The starting design was an antibody Fv modelled against a DUF3297 family protein from Brevundimonas. All structures and binding effects described here were computed, and none was measured.

Target: MSDTLPDRLSVDPSSPFHDGELLARGIGIRFKGEEKTNVEEYCISEGWVRLALGNRVDRKGKPLTVKLQGPVEAFIKAD

Starting design: VH: EVKLVESGGGLVKPGGSLKLSCTASGIIISEYPISWVRQIPEKRLEWVASIYENGRTFYPDSVKGRFTISRDNVRNILYLQMSSLRSEDTALYYCARLQYPGYWGQGTLVTVSS VL: DIVMTQAAFSNPVTLGTSASISCRSTKSHYGFSGYIRLYWYLQKPGQSPQLLIYQTSNLASGVPDRFSSSGSGTDFTLRISRVEAEDVGVYYCAQELFGRTTFGGGTKLEIK

A model of the two together, with the target as the first chain:
């Protein structure tokens, strides 16, 4: 099985870390041991996630996010 | 005041090519995702291309390989190069900023007919 | 592939009453969760579409607060309280996902 997940992945199509085919498979993220469902970007080696703040957007219409530091695990969702 | 003005539509035979333009003012198109959306009169809207700030492009399977979105950042113009045109490509083609704040042009009509 | 499903017609409504328009997506797992960026557009007769709702529940600039939208997962609803004659047109939902946009088939709002 070749389901190695990248160190960093973003849902933003304008990010160099965007991978739409991989994202379409459904990726689970665990941050500090807890699964998060509002992730916009993660980085495992640097240990952070960017979480969407509800439905809020910035001036350019992109989701407003907060960056949180801590251990990150990424996995392909079984279902 | 934001304006998007499409041009370049017309009558073309199947297998032919056409290049659409969208002249933008009041918005810098290189700073936002901008799209082409088409509509057969009184029918559904269909997205056909987007270009993102970083130049990355996206297409549905129905036009992939036949249509190319591009832009001229100096002149602030969005393009849609269409090739291998088919009768089902006949539609009104809109230039649009689909996301907030939401801007649409008036559309330019492309007719593909023998 | 993602399909956005809407009924082609709403039930005709009396001016001043409420209308609801539904939108359903075929797929609920997106990106890192089931998070969907849903949009609503109105196309009035003879006009280009205009944005009504972005990011599921936010009103676009200039849209009256009698419009609202809610939903999650695969099911979304646009509500119009106190329907006015100017609300006549076709309402499209759309999902933006991984650089791609998929429109629903549109729902025509009719006044009795």

Numbering is sequential along each chain. Binder residues carry VH or VL, and unprefixed residues belong to the target.

CDR-L1 placed VL F32 in a largely hydrophobic pocket that included L9, V11, L23, I27, I29, V39 and Y42. Nearby, VL F98 lay against H18, L23 and A24, and VL R37 formed a salt bridge with E40. CDR-H2 held the loop from P13 to S15, while CDR-L2 met N55 and V57. This design was the first reference.

## Mutant 1

VH Y52->G with VL N58->S was predicted to strongly destabilize the complex. The tyrosine had rested on P13 and S14, and the asparagine had hydrogen-bonded to the N55 backbone. The mutant could not be placed reliably, so loss of the ring's packing was only a plausible cause. The reference stayed.

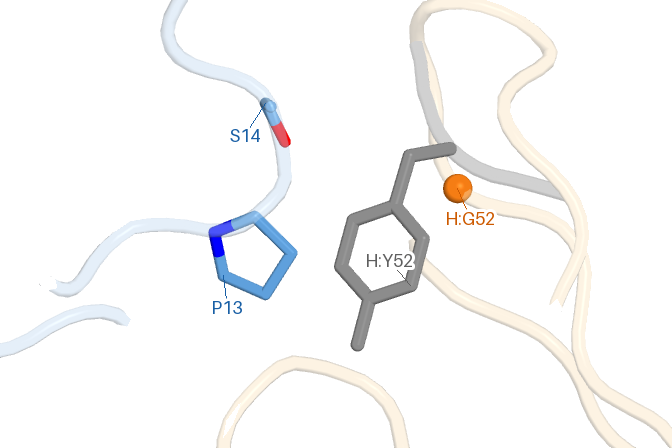
VH Y52->G beside P13 and S14, with the old side chain gray, the new one orange and target residues blue. In every panel, a dashed line is a polar contact in that particular model; a bond that most other predictions lack is treated as absent in the text.

## Mutant 2

VL G34->D and VL F98->L were together predicted to stabilize the complex, and became part of the reference. Where glycine had made no lasting contact, aspartate paired with K77. Leucine lay against V11 and L23, in place of the ring's contacts with H18, L23 and A24. The added charge pair, the smaller hydrophobic side chain or both may have helped.

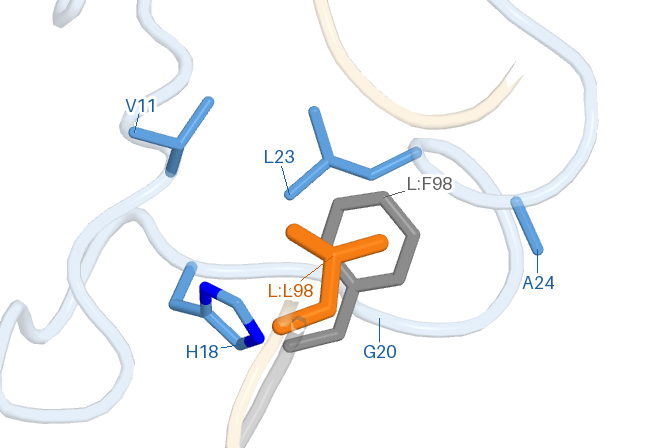
VL F98->L with V11, H18, G20, L23 and A24.

## Mutant 3

Combining VH Y52->S with VL S57->G was predicted to destabilize the complex greatly, so neither was kept. Serine only grazed P13, where tyrosine had packed, and glycine gave up a hydrogen bond to N55. The neighbouring VH E53 and VH N54 also lost hydrogen bonds. Aromatic rings stack well on proline, and this one probably helped seat CDR-H2.

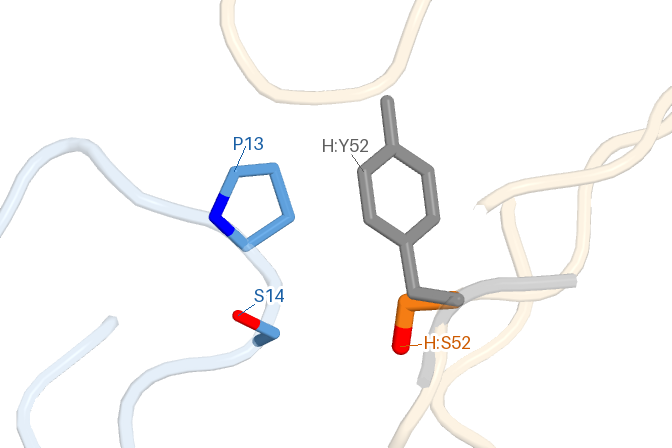
VH Y52->S beside P13 and S14.

## Mutant 4

The pair VL F32->M and VL S57->N was predicted to stabilize the complex and was carried forward. Methionine occupied the same pocket as phenylalanine, now with backbone hydrogen bonds to I27 and V39, while VL S33 switched its hydrogen bond from T37 to E40. The asparagine lost serine's bond to N55. A flexible side chain may have let CDR-L1 settle against the target's backbone.

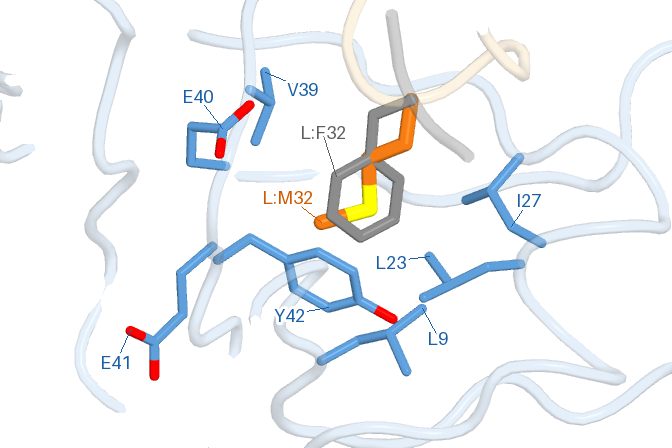
VL F32->M among L9, L23, I27, V39, E40, E41 and Y42.

## Mutant 5

With VL I36->V and VL N57->S, predicted stability was about the same, and the reference stood. Neither isoleucine nor valine engaged the target steadily. Serine restored the hydrogen bond to N55, which suggested that this bond was worth little.

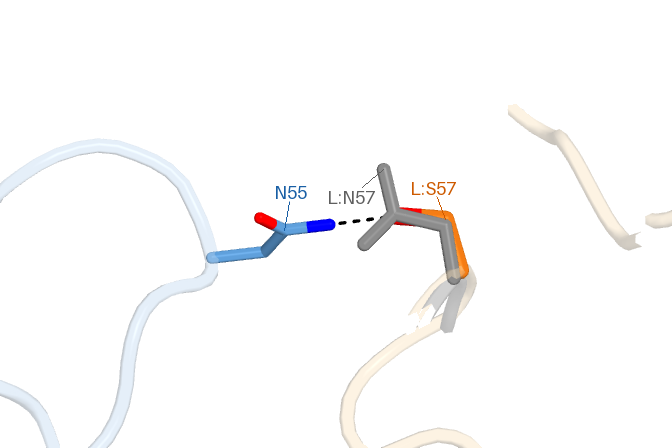
VL N57->S next to N55.

## Mutant 6

VH Y32->D, VH E53->V, VL R37->L and VL N58->L were predicted to destabilize the complex severely and were dropped. Aspartate gained a salt bridge with K60, but the hydrophobic replacements removed those from VH E53 to K62 and from VL R37 to E40. Hydrogen bonds to S14 and the N55 backbone went too. The new charge pair apparently could not offset these polar losses.

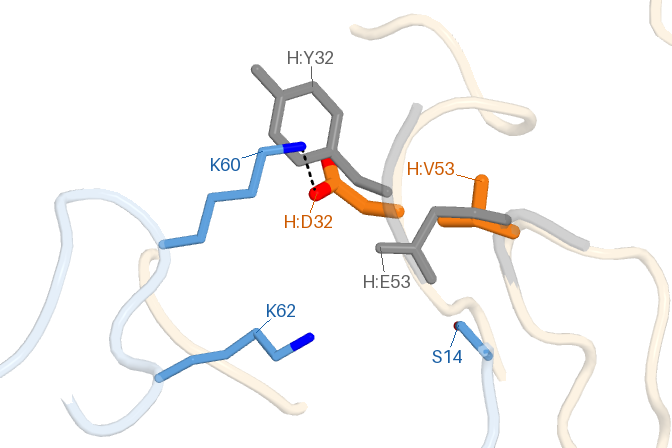
VH E53->V and VH Y32->D with S14, K60 and K62.

## Mutant 7

VL N57->S plus VL R100->L was predicted to leave stability essentially unchanged, and was not adopted. Serine again bonded to N55 without evident benefit. VL position 100 made no persistent contact, whether charged or hydrophobic.

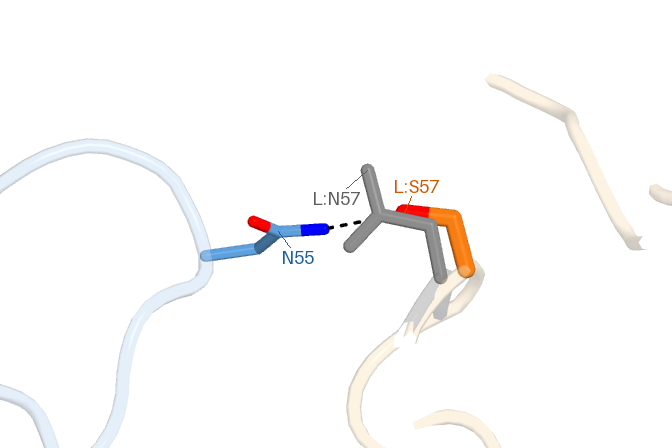
VL N57->S and the target's N55.

## Mutant 8

The mutant carrying VH R56->K and VL L98->F was predicted to strongly destabilize the complex and was set aside. Arginine had bonded to the backbones of P13 and S15 and leaned on H18. Lysine, lacking the broad guanidinium group, kept only the S15 bond. Phenylalanine touched L23 and A24 as leucine had, so the contacts pointed toward the arginine's loss, without excluding a cost from the ring.

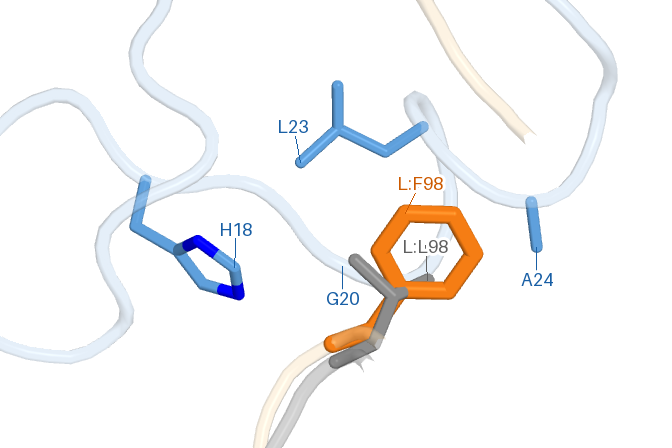
VL L98->F with H18, G20, L23 and A24.

## Mutant 9

Together, VH Y52->F, VL S33->T, VL Y35->D and VL L98->N were predicted to destabilize the complex, leaving the reference in place. Phenylalanine preserved the packing on P13 and S14, and threonine bonded to T37 instead of E40. VL Y35 had covered A52, G54, N55 and P63 and bonded to the R56 backbone, none of which aspartate retained. Asparagine traded contact with L23 and A24 for a hydrogen bond to H18. Lost packing probably outweighed the gains.

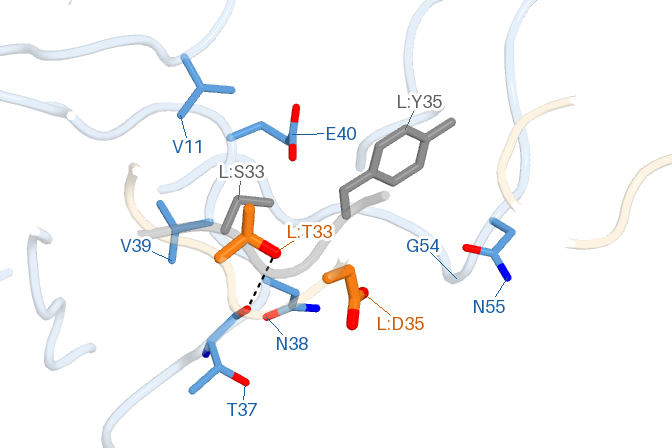
VL Y35->D and VL S33->T with V11, T37, N38, V39, E40, G54 and N55.

## Mutant 10

A large destabilization was predicted for VH R56->Q with VL L98->W, and both were discarded. Glutamine merely brushed P13, losing arginine's backbone bonds, while tryptophan still met L23 and A24. As in mutant 8, a weaker hold on the loop could not be separated from added bulk at VL position 98.

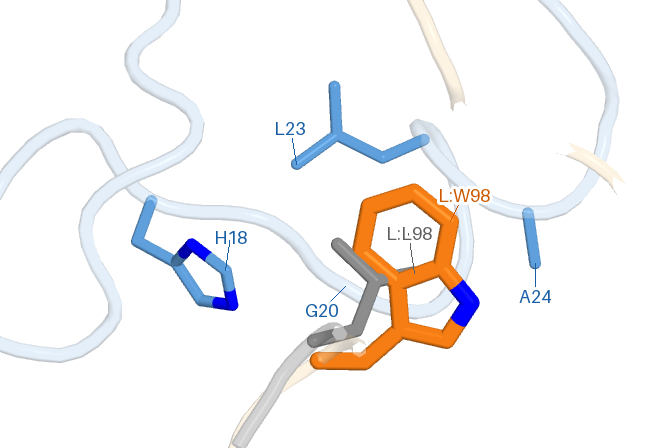
VL L98->W with H18, G20, L23 and A24.

## Mutant 11

VH Y52->S, VL M32->Y, VL D34->V and VL R37->N were predicted to destabilize the complex greatly, and none was retained. In the reference, these positions had engaged P13 and S14, the pocket, T37 and E40, respectively. No dependable binding arrangement emerged, so the new contacts were unknown. Burying a tyrosine hydroxyl in the pocket was one of several possible costs.

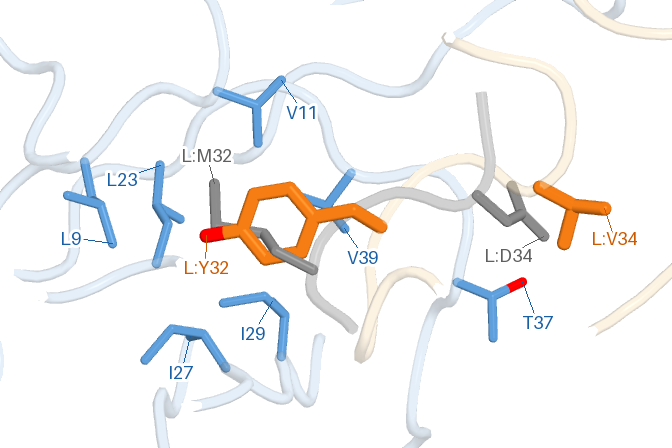
VL M32->Y and VL D34->V with L9, V11, L23, I27, I29, T37 and V39.

## Mutant 12

The set VH R56->K, VL M32->F, VL D34->N and VL L98->F was predicted to sharply destabilize the complex, and the reference held. Lysine again lost P13 and H18. VL F32 filled the pocket without methionine's backbone bonds, asparagine lost a hydrogen bond to T37, and VL F98 lost A24. Chemically modest changes seemed to add up.

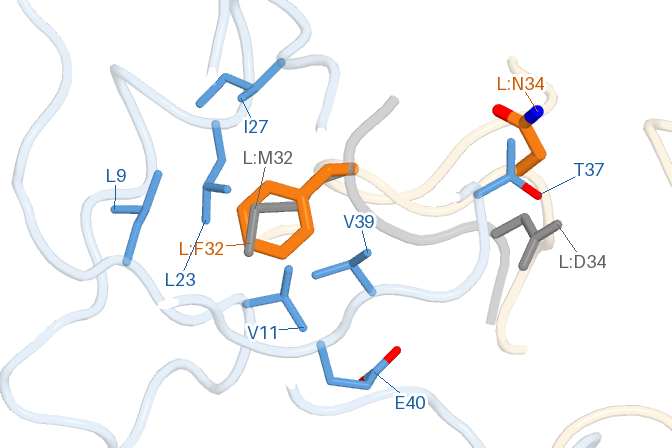
VL M32->F and VL D34->N with L9, V11, L23, I27, T37, V39 and E40.

## Mutant 13

Pairing VL D34->E with VL Y54->T was predicted to strongly destabilize the complex, so the pair was dropped. The longer glutamate reached K77 but kept only the backbone bond to T37, while threonine lost the framework tyrosine's contact with V57. A close fit at T37, cover over V57 or both appeared to matter more than that salt bridge.

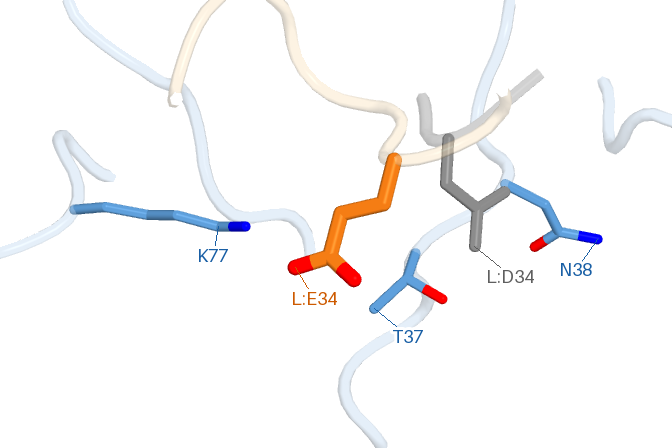
VL D34->E near T37, N38 and K77.

## Mutant 14

For VL D34->Q, VL N57->S, VL L98->F and VL T101->V, the prediction was a large destabilization, and the reference remained. Glutamine lost a hydrogen bond to T37, serine regained one to N55, phenylalanine stayed on L23 and A24, and VL position 101 remained unengaged. Elsewhere, CDR-H2 lost its H18 contact and a bond to S14. These small shifts did not fully explain so large an effect.

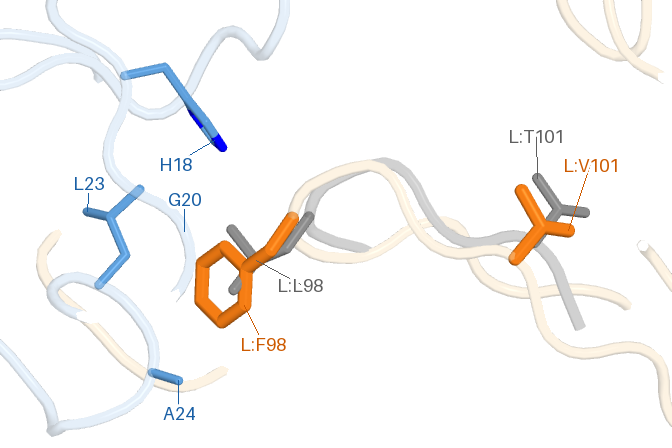
VL L98->F and VL T101->V with H18, G20, L23 and A24.

## Mutant 15

VH P33->A, VH I34->M, VH R97->G and VL N57->S were predicted to stabilize the complex, giving a new reference. The CDR-H1 positions had no regular target contact before or after, and VL position 57 still only skimmed N55. Glycine surrendered arginine's bond to the K60 backbone, but VH Y100 now lay against K60 and G61. The VH edits may have let CDR-H3 rearrange, though no single edit could be credited.

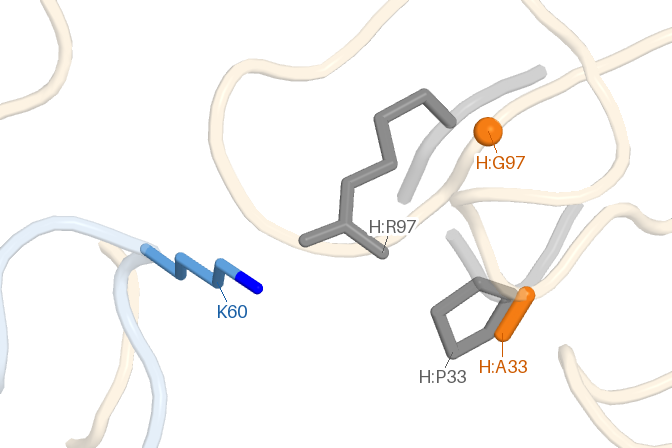
VH R97->G and VH P33->A with K60.

## The final design

Mutant 15 was the best overall, predicted to form a far more stable complex than the start. It carried VH P33->A, VH I34->M, VH R97->G, VL F32->M, VL G34->D and VL F98->L, with VL position 57 back at serine.

Final design: VH: EVKLVESGGGLVKPGGSLKLSCTASGIIISEYAMSWVRQIPEKRLEWVASIYENGRTFYPDSVKGRFTISRDNVRNILYLQMSSLRSEDTALYYCAGLQYPGYWGQGTLVTVSS VL: DIVMTQAAFSNPVTLGTSASISCRSTKSHYGMSDYIRLYWYLQKPGQSPQLLIYQTSNLASGVPDRFSSSGSGTDFTLRISRVEAEDVGVYYCAQELLGRTTFGGGTKLEIK

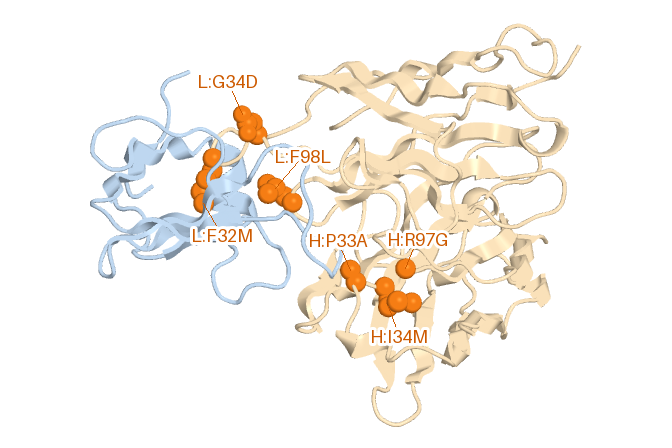
The final complex, with the target pale blue, the binder pale orange and side chains that differ from the start as orange spheres.

The predictions, all drawn from combined edits, favored a flexible hydrophobic residue in the pocket, VL M32, supported by a short acidic VL D34 at T37 and a compact VL L98 against L23 and A24. They favored aromatic rings on the target's loops: VH Y52 on P13, VL Y35 around G54, VL Y54 on V57 and VH Y100 on K60 and G61. The preferred polar partners were VH R56 for the P13 and S15 backbones, VH E53 for K62 and VL R37 for E40. Serine and asparagine served about equally at VL position 57.

The changes to avoid, by these predictions, were shrinking VH Y52, replacing VH R56, stripping the VL tyrosines from the interface, exchanging salt bridges for hydrophobic side chains and putting a bulky ring at VL position 98.